A proline, the first of two in a row, sat in a loop at this binding site on dCTP deaminase, near strands bearing isoleucines and valines. A 93-residue minibinder was modelled against that surface.

Target sequence: MSIKSDRWIEKMALEHGMISPFQAGQVRENQNGRIISYGVSSYGYDVRCSNEFKIFTNINSAIVDPKAFDENSFVDVQSDVCIIPPNSFALARTVEYFRIPRNILTICLGKSTYARCGIIVNVTPLEPEWEGHVTLEFSNTTTLPAKIYAYEGVAQMLFLEANEVCAVSYRDRNGKYQGQTGVTLPRT

Starting binder sequence: SRRRREREERFERRLEKLAEEALRENGLEYLSALVFVYPKTEKNGSEKVAVFVFFSDKKLRNAVDLMLIELDDGWTVEEIEEKVREYVEELRR

Predicted complex (target, then binder):
């Protein structure tokens, strides 16, 4: 198993649409000043969060049940800044649309900028031949409201090449999150 | 847009001042308020709004309560202001 470099990532994005849109190099500022960086790095790709958020509130539920999740617990917002209530979480999606090759497993890790503020970015691995916008899960572990900045870096994708191509890919299984374009709620 | 976001921020500051005035009037001056406003245009053209009001304890320096206001198309600033006052009055009880 080998980790893929910036040269491979750029080739796959530009020639095979692995990442759309693709940003070569790192962007560390915009017209409003410094930002949390995004774009390709030596051995990974820093993704951006879109401005579409589902913010969890405990107003409509006494208990969180993953087998019977109450969708009314989310408040849908569109903003350049998302505010996550204390001890709560929000869902978002990447700006980038991904198409993962059959020989690649993709791991997503939250950027340290957020982790050092008590904000945990959670994403399960992207399986071979998965495609879509990635749903991002932000957990605010603090006793204060926490900010998420849309269109800035939130997480880093690492691409691992398998020594052997899998027999069954995500596409072969008709996976439940295949081709998702918006923020996707939990599914059984 | 930046202009839309700036208008939202000015409204947020106005609501924070109103909320803190209501807190003082109701003997809750140990609390402060932080407000975020999210207007949203639906696919059918209706315009909704979500307003988050976080109440924090100034001494403990943590958030202690959240008020959520969700209003459908046709909402007004005065409607939001009234709901904030009503909530603060209920919070006292």

All structures and outcomes were computed rather than measured, with each effect judged by comparing predicted interfaces. Each mutant of the binder was built from, and compared with, the best design so far, called the reference.

## Phe52 to Tyr

Phe52, on the binder's second strand, lay against the target's Ile55 and Val75. With Tyr in its place, predicted affinity was lower. The mutant could not be placed reliably on the target, but the added hydroxyl may have been costly to bury among nonpolar side chains.

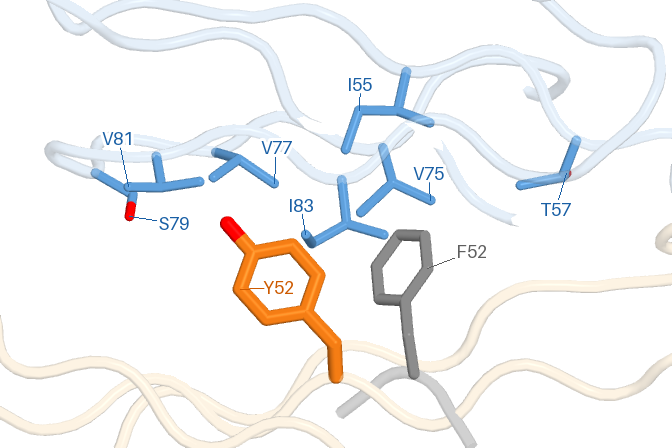
Phe52 to Tyr, with the old side chain in gray, the new one in orange and target residues, including Ile55 and Val75, in blue. Here and below, any dashes link polar atoms that lie close in one sampled model; the description keeps to bonds found in a majority of the models.

## Lys40 to Thr

Lys40, on the first strand, only grazed the target's Asp76. Changing it to Thr was predicted to be neutral. Thr brushed target residues Asp76, Val77 and Gln78, probably too lightly to matter, and Lys was retained.

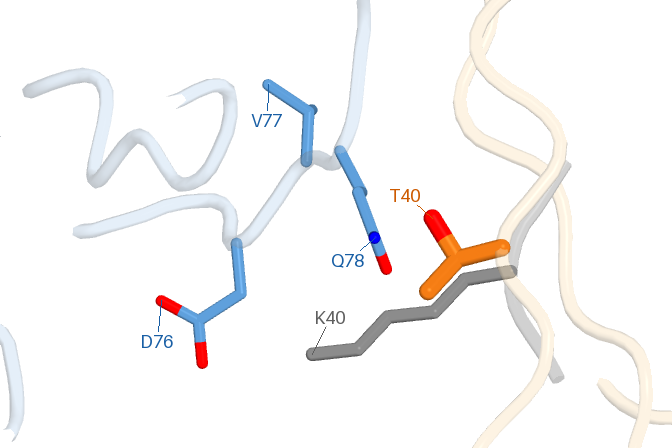
Lys40 to Thr beside target residues Asp76, Val77 and Gln78.

## Leu60 to Thr and Leu68 to Pro

The binder's Leu60 sat in a loop with no lasting target contact, while Leu68, on the third strand, met the target's Ile59 and Val75. Substituting Thr and Pro, respectively, left predicted affinity about the same, and neither was kept. Thr60 remained free, and Pro68 rested on the target's Thr57 and Ile59, perhaps trading one modest contact for another.

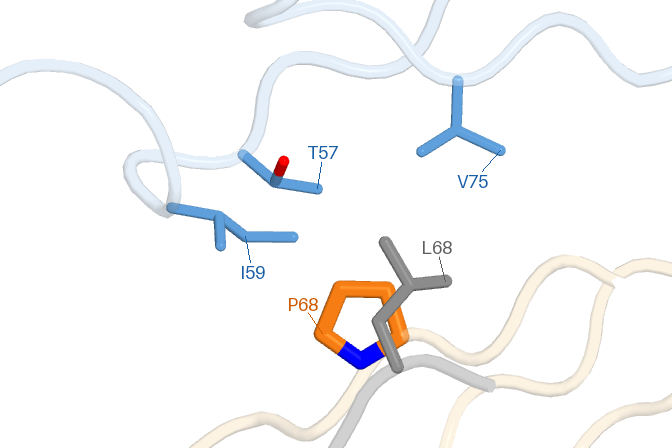
Leu68 to Pro near target residues Thr57, Ile59 and Val75.

## Phe54 to Ala

From the second strand, Phe54 reached the target's Ile83, Pro85, Pro86 and Pro145. The Ala mutant was predicted to bind more weakly. No dependable binding arrangement emerged, plausibly because a methyl group could not cover the nonpolar patch that the ring had spanned.

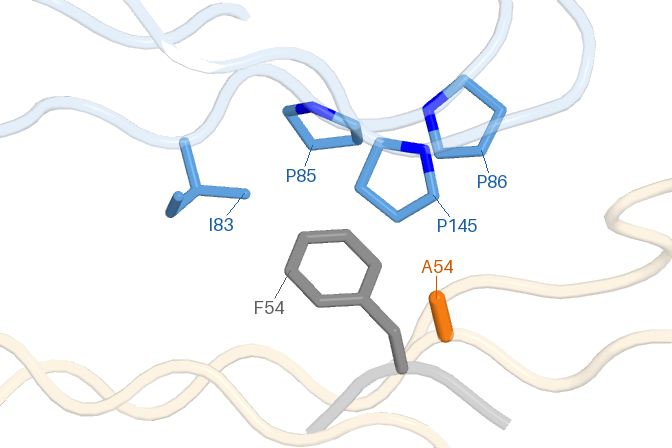
Phe54 to Ala among target residues Ile83, Pro85, Pro86 and Pro145.

## Phe52 to Tyr and Phe54 to Asn

This mutant altered both rings: Phe52, beside the target's Ile55 and Val75, and Phe54, on its Ile83 and prolines. Predicted affinity fell sharply, and the binder's position became uncertain. Adding polar groups at two hydrophobic contacts probably compounded the cost.

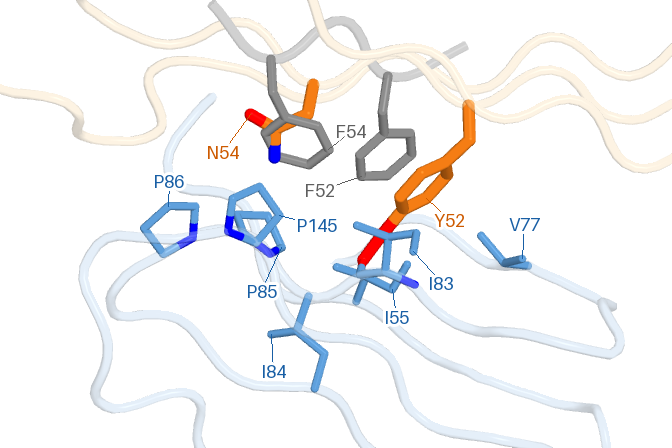
Phe52 to Tyr and Phe54 to Asn, with target residues including Ile55, Ile83 and Pro85.

## Leu68 to Val

Leu68, which touched the target's Ile59 and Val75, was shortened to Val. Predicted affinity rose, making this mutant the reference. Val68 kept only the Ile59 contact, so the contacts did not explain the gain. Valine branches close to the backbone and, unlike proline, favors strands, so it may have steadied the binder's sheet.

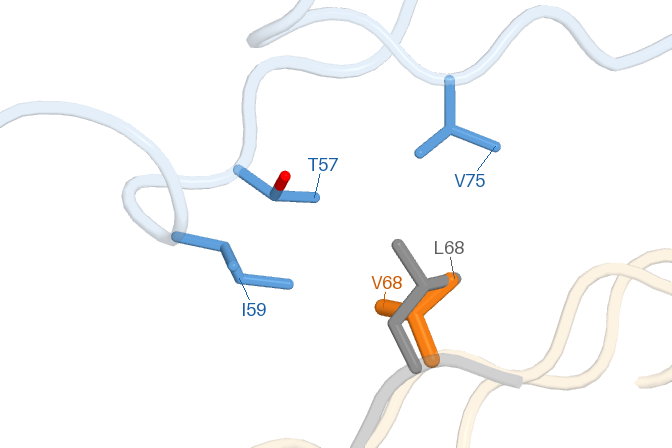
Leu68 to Val near target residues Thr57, Ile59 and Val75.

## Lys40 to Tyr and Glu70 to Ile

Lys40 skimmed the target's Asp76, and Glu70, on the binder's third strand, leaned on the target's Val75. Together, the substitutions were predicted to destabilize the complex severely. Without a trustworthy structure or either single mutant, the cause remained unclear.

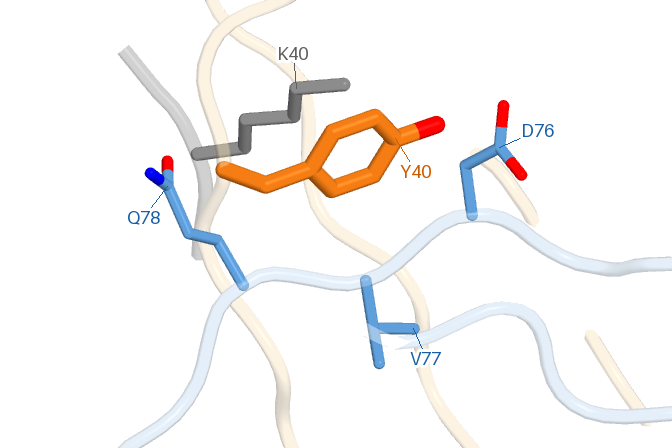
Lys40 to Tyr beside target residues Asp76, Val77 and Gln78.

## Phe36 to Thr and Phe54 to Thr

Phe36, on the first strand, shared the target's Ile83 with Phe54, which also covered the prolines. With Thr at both positions, predicted affinity was lower. Thr36 still reached Ile83, but Thr54 held only the target's Pro86 and Pro145. Reduced coverage there may have outweighed new contacts from the binder's Leu34 to target Pro145 and its Tyr38 to target Ile55.

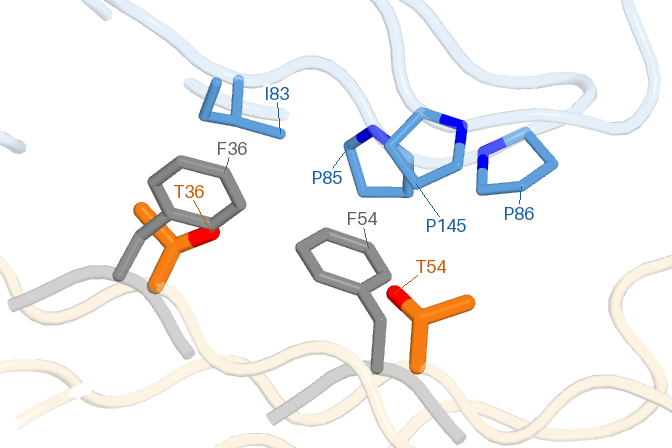
Phe36 to Thr and Phe54 to Thr, with target residues Ile83, Pro85, Pro86 and Pro145.

## Phe52 to Trp and Arg61 to Leu

Phe52 pressed against the target's Ile55 and Val75, whereas Arg61, on the third strand, scarcely reached the target's Leu144. The double mutant was predicted to bind far more weakly and had no well-defined placement. Trp may have been too bulky, although its effect was not isolated.

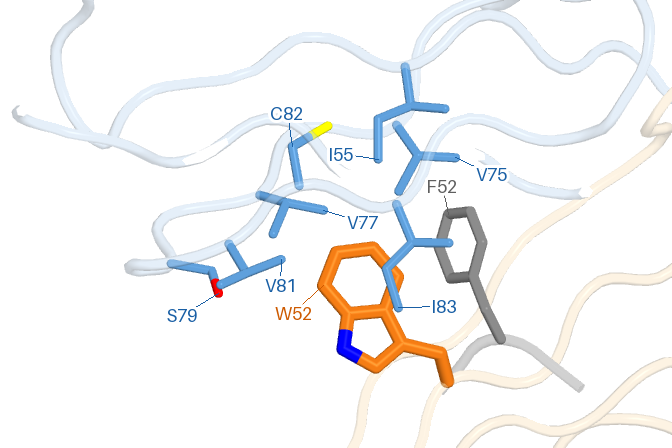
Phe52 to Trp among target residues including Ile55, Val75 and Ile83.

## Phe54 to Tyr and Val68 to Pro

In the reference, Phe54 covered the target's Ile83 and prolines, and Val68 met its Ile59. This pair of substitutions was predicted to be deleterious. Yet both positions kept their partners, Tyr54 added a hydrogen bond to the Ile83 backbone, and the binder's Tyr38 reached the target's Ile55. The cost may have come from burying a hydroxyl, or from proline, which lacks the backbone NH used in strand pairing.

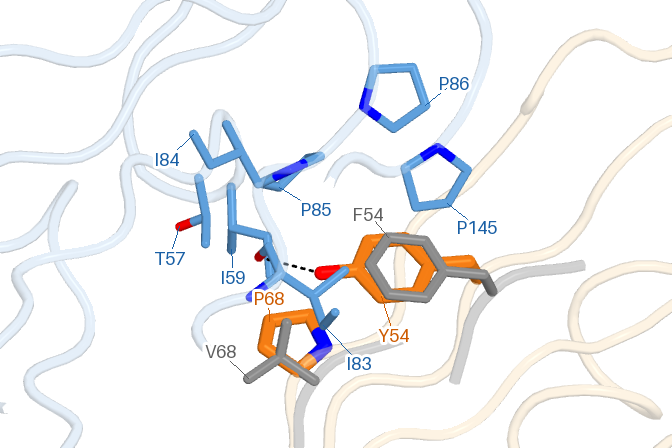
Phe54 to Tyr and Val68 to Pro, with target residues including Ile59, Ile83 and Pro85.

## Asn62 to Glu and Leu66 to Trp

On the third strand, Asn62 formed a hydrogen bond with the target's Thr143, and Leu66 rested on its Pro85. The substitutions were predicted to stabilize the complex, and both entered the reference. Glu62 lay against Thr143 without that bond, Trp66 stayed on Pro85, and the binder's Phe52 now reached that proline too. Aromatic rings stack well on proline, a possible reason for the gain, though Glu62 may also have contributed.

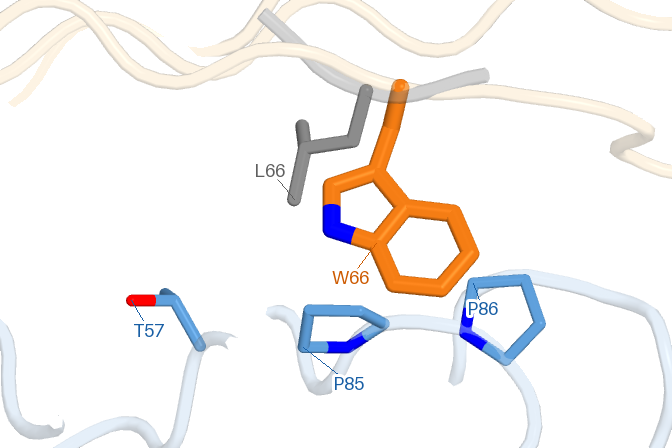
Leu66 to Trp beside target residues Thr57, Pro85 and Pro86.

## Phe36 to Ala and Ser56 to Ile

Phe36 contacted the target's Ile83, while Ser56, on the second strand, had no regular partner. Predicted affinity was higher with Ala and Ile, and both were carried forward. Ala36 still touched Ile83, and the binder's Ile56 and Leu34 both settled on the target's Pro145. Better coverage of that proline may have helped, but neither substitution could be credited alone.

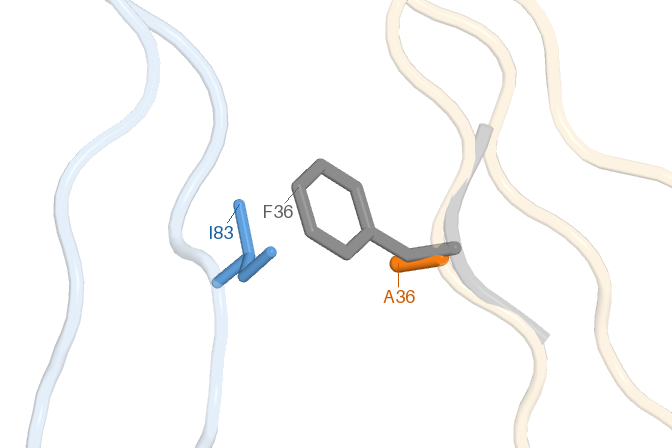
Phe36 to Ala next to the target's Ile83.

## Phe54 to Leu and Val68 to Thr

Phe54 still spanned the target's Ile83 and prolines, while Val68 by now only brushed its Thr57 and Val75. Predicted affinity fell steeply for the double mutant, which could not be positioned with confidence. Leu may have been a poor stand-in for a flat ring despite being hydrophobic, though the polar Thr68 could have shared the blame.

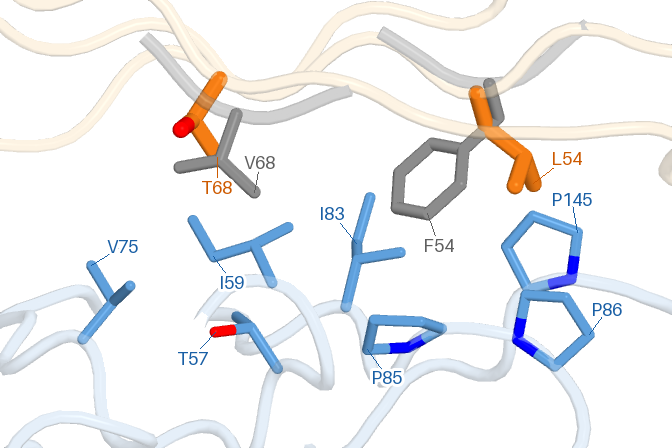
Phe54 to Leu and Val68 to Thr, overlaid on the reference's pose, with target residues including Thr57, Ile83 and Pro85.

## Ala63 to His and Glu70 to Ser

Ala63, on the third strand, nestled against the target's Pro86 and Pro145 and made a backbone-to-backbone hydrogen bond with its Thr143. Glu70 lay on the target's Val75. The pair was predicted to be strongly deleterious. His63 lost steady contact, and Ser70 hardly reached Val75. The binder's Ile56, Glu62 and Trp66 also parted from target residues Pro145, Thr143 and Pro86, respectively, suggesting that the larger His had pushed this region away.

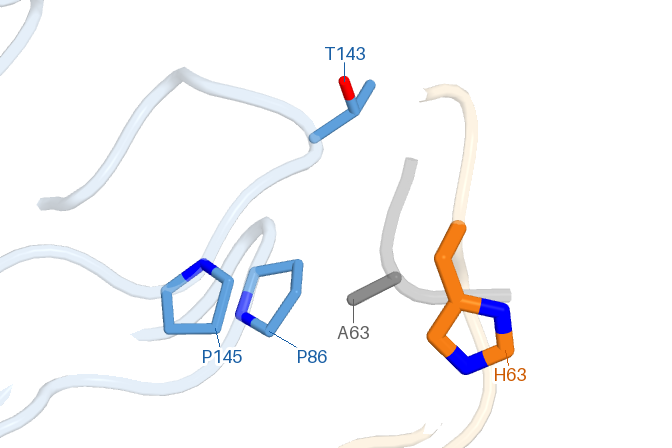
Ala63 to His near target residues Pro86, Thr143 and Pro145.

## Arg61 to Gly and Asp72 to Glu

Arg61 lightly touched the target's Thr143 and Leu144, and Asp72, in a binder loop, had no persistent contact. Predicted affinity was essentially unchanged, so the reference stood. Gly61 kept the faint contacts and Glu72 made none, suggesting that both positions were peripheral. The binder's Ile56 slipped off the target's Pro145 without evident cost.

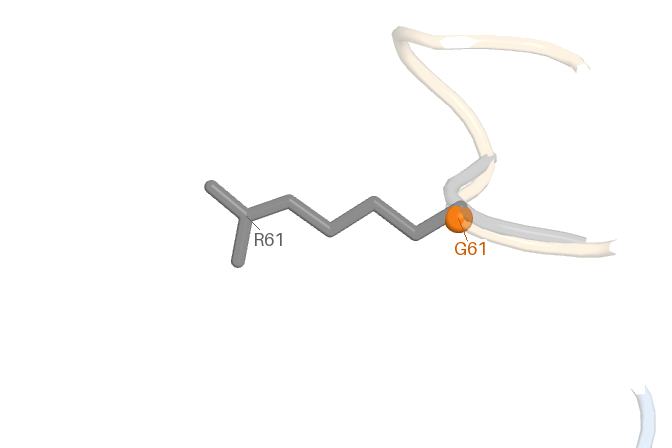
Arg61 to Gly, with no target residue close enough to be drawn.

## Phe11 to Ile and Asn44 to Asp

Neither Phe11, in the binder's first helix, nor Asn44, in one of its loops, engaged the target consistently. The substitutions were predicted to be neutral and were not kept. The new residues also stayed off the interface, which probably explained the result.

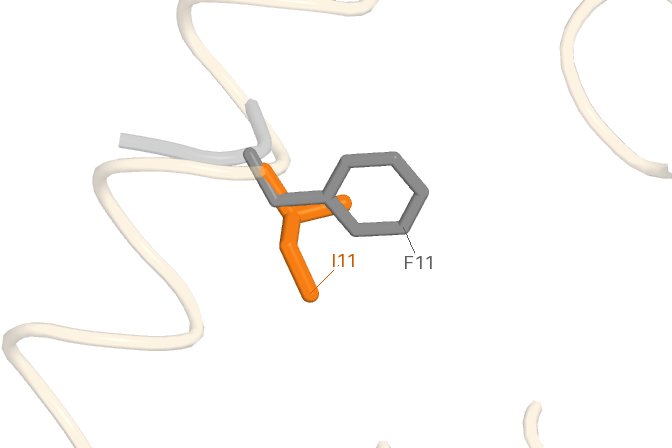
Phe11 to Ile, with no target residue near enough to show.

## The best design and what the predictions favored

The best design carried Phe36 to Ala, Ser56 to Ile, Asn62 to Glu, Leu66 to Trp and Leu68 to Val. It had a confidently modelled interface and was predicted to bind far more tightly than the start.

Final binder sequence: SRRRREREERFERRLEKLAEEALRENGLEYLSALVAVYPKTEKNGSEKVAVFVFFIDKKLREAVDWMVIELDDGWTVEEIEEKVREYVEELRR

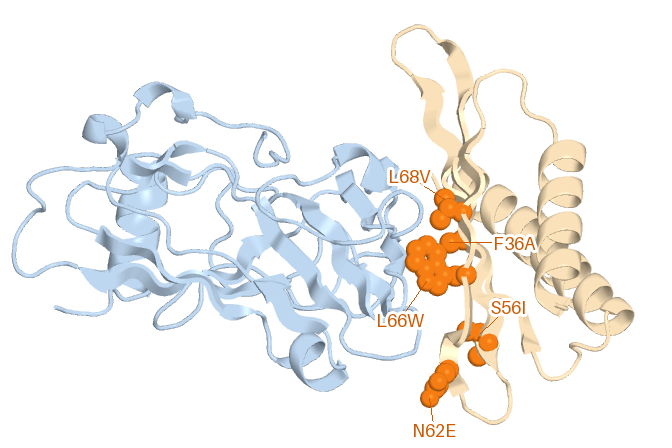
The final complex, with the target in pale blue, the binder in pale orange and side chains that differ from the start as orange spheres.

The predictions favored a largely hydrophobic sheet built around two binder phenylalanines: Phe52 on the target's Ile55, Thr57, Val75 and Pro85, and Phe54 on its Ile83, Pro85, Pro86 and Pro145. Every mutant that replaced either had lower predicted affinity, although only Phe52 to Tyr and Phe54 to Ala were tested alone. Hydrogen bonds to the target's backbone flanked this core, from the binder's Tyr38 to Ile83 and from its small Ala63 to Thr143.

Elsewhere on the binder, the predictions favored strand-forming Val at 68, Trp at 66 over the adjacent prolines together with Glu62, and nonpolar Ile at 56 together with Ala36. They argued against smaller, larger or more polar replacements for the two central phenylalanines. More tentatively, they also argued against adding bulk at 63 or replacing Glu70, changes seen only in double mutants.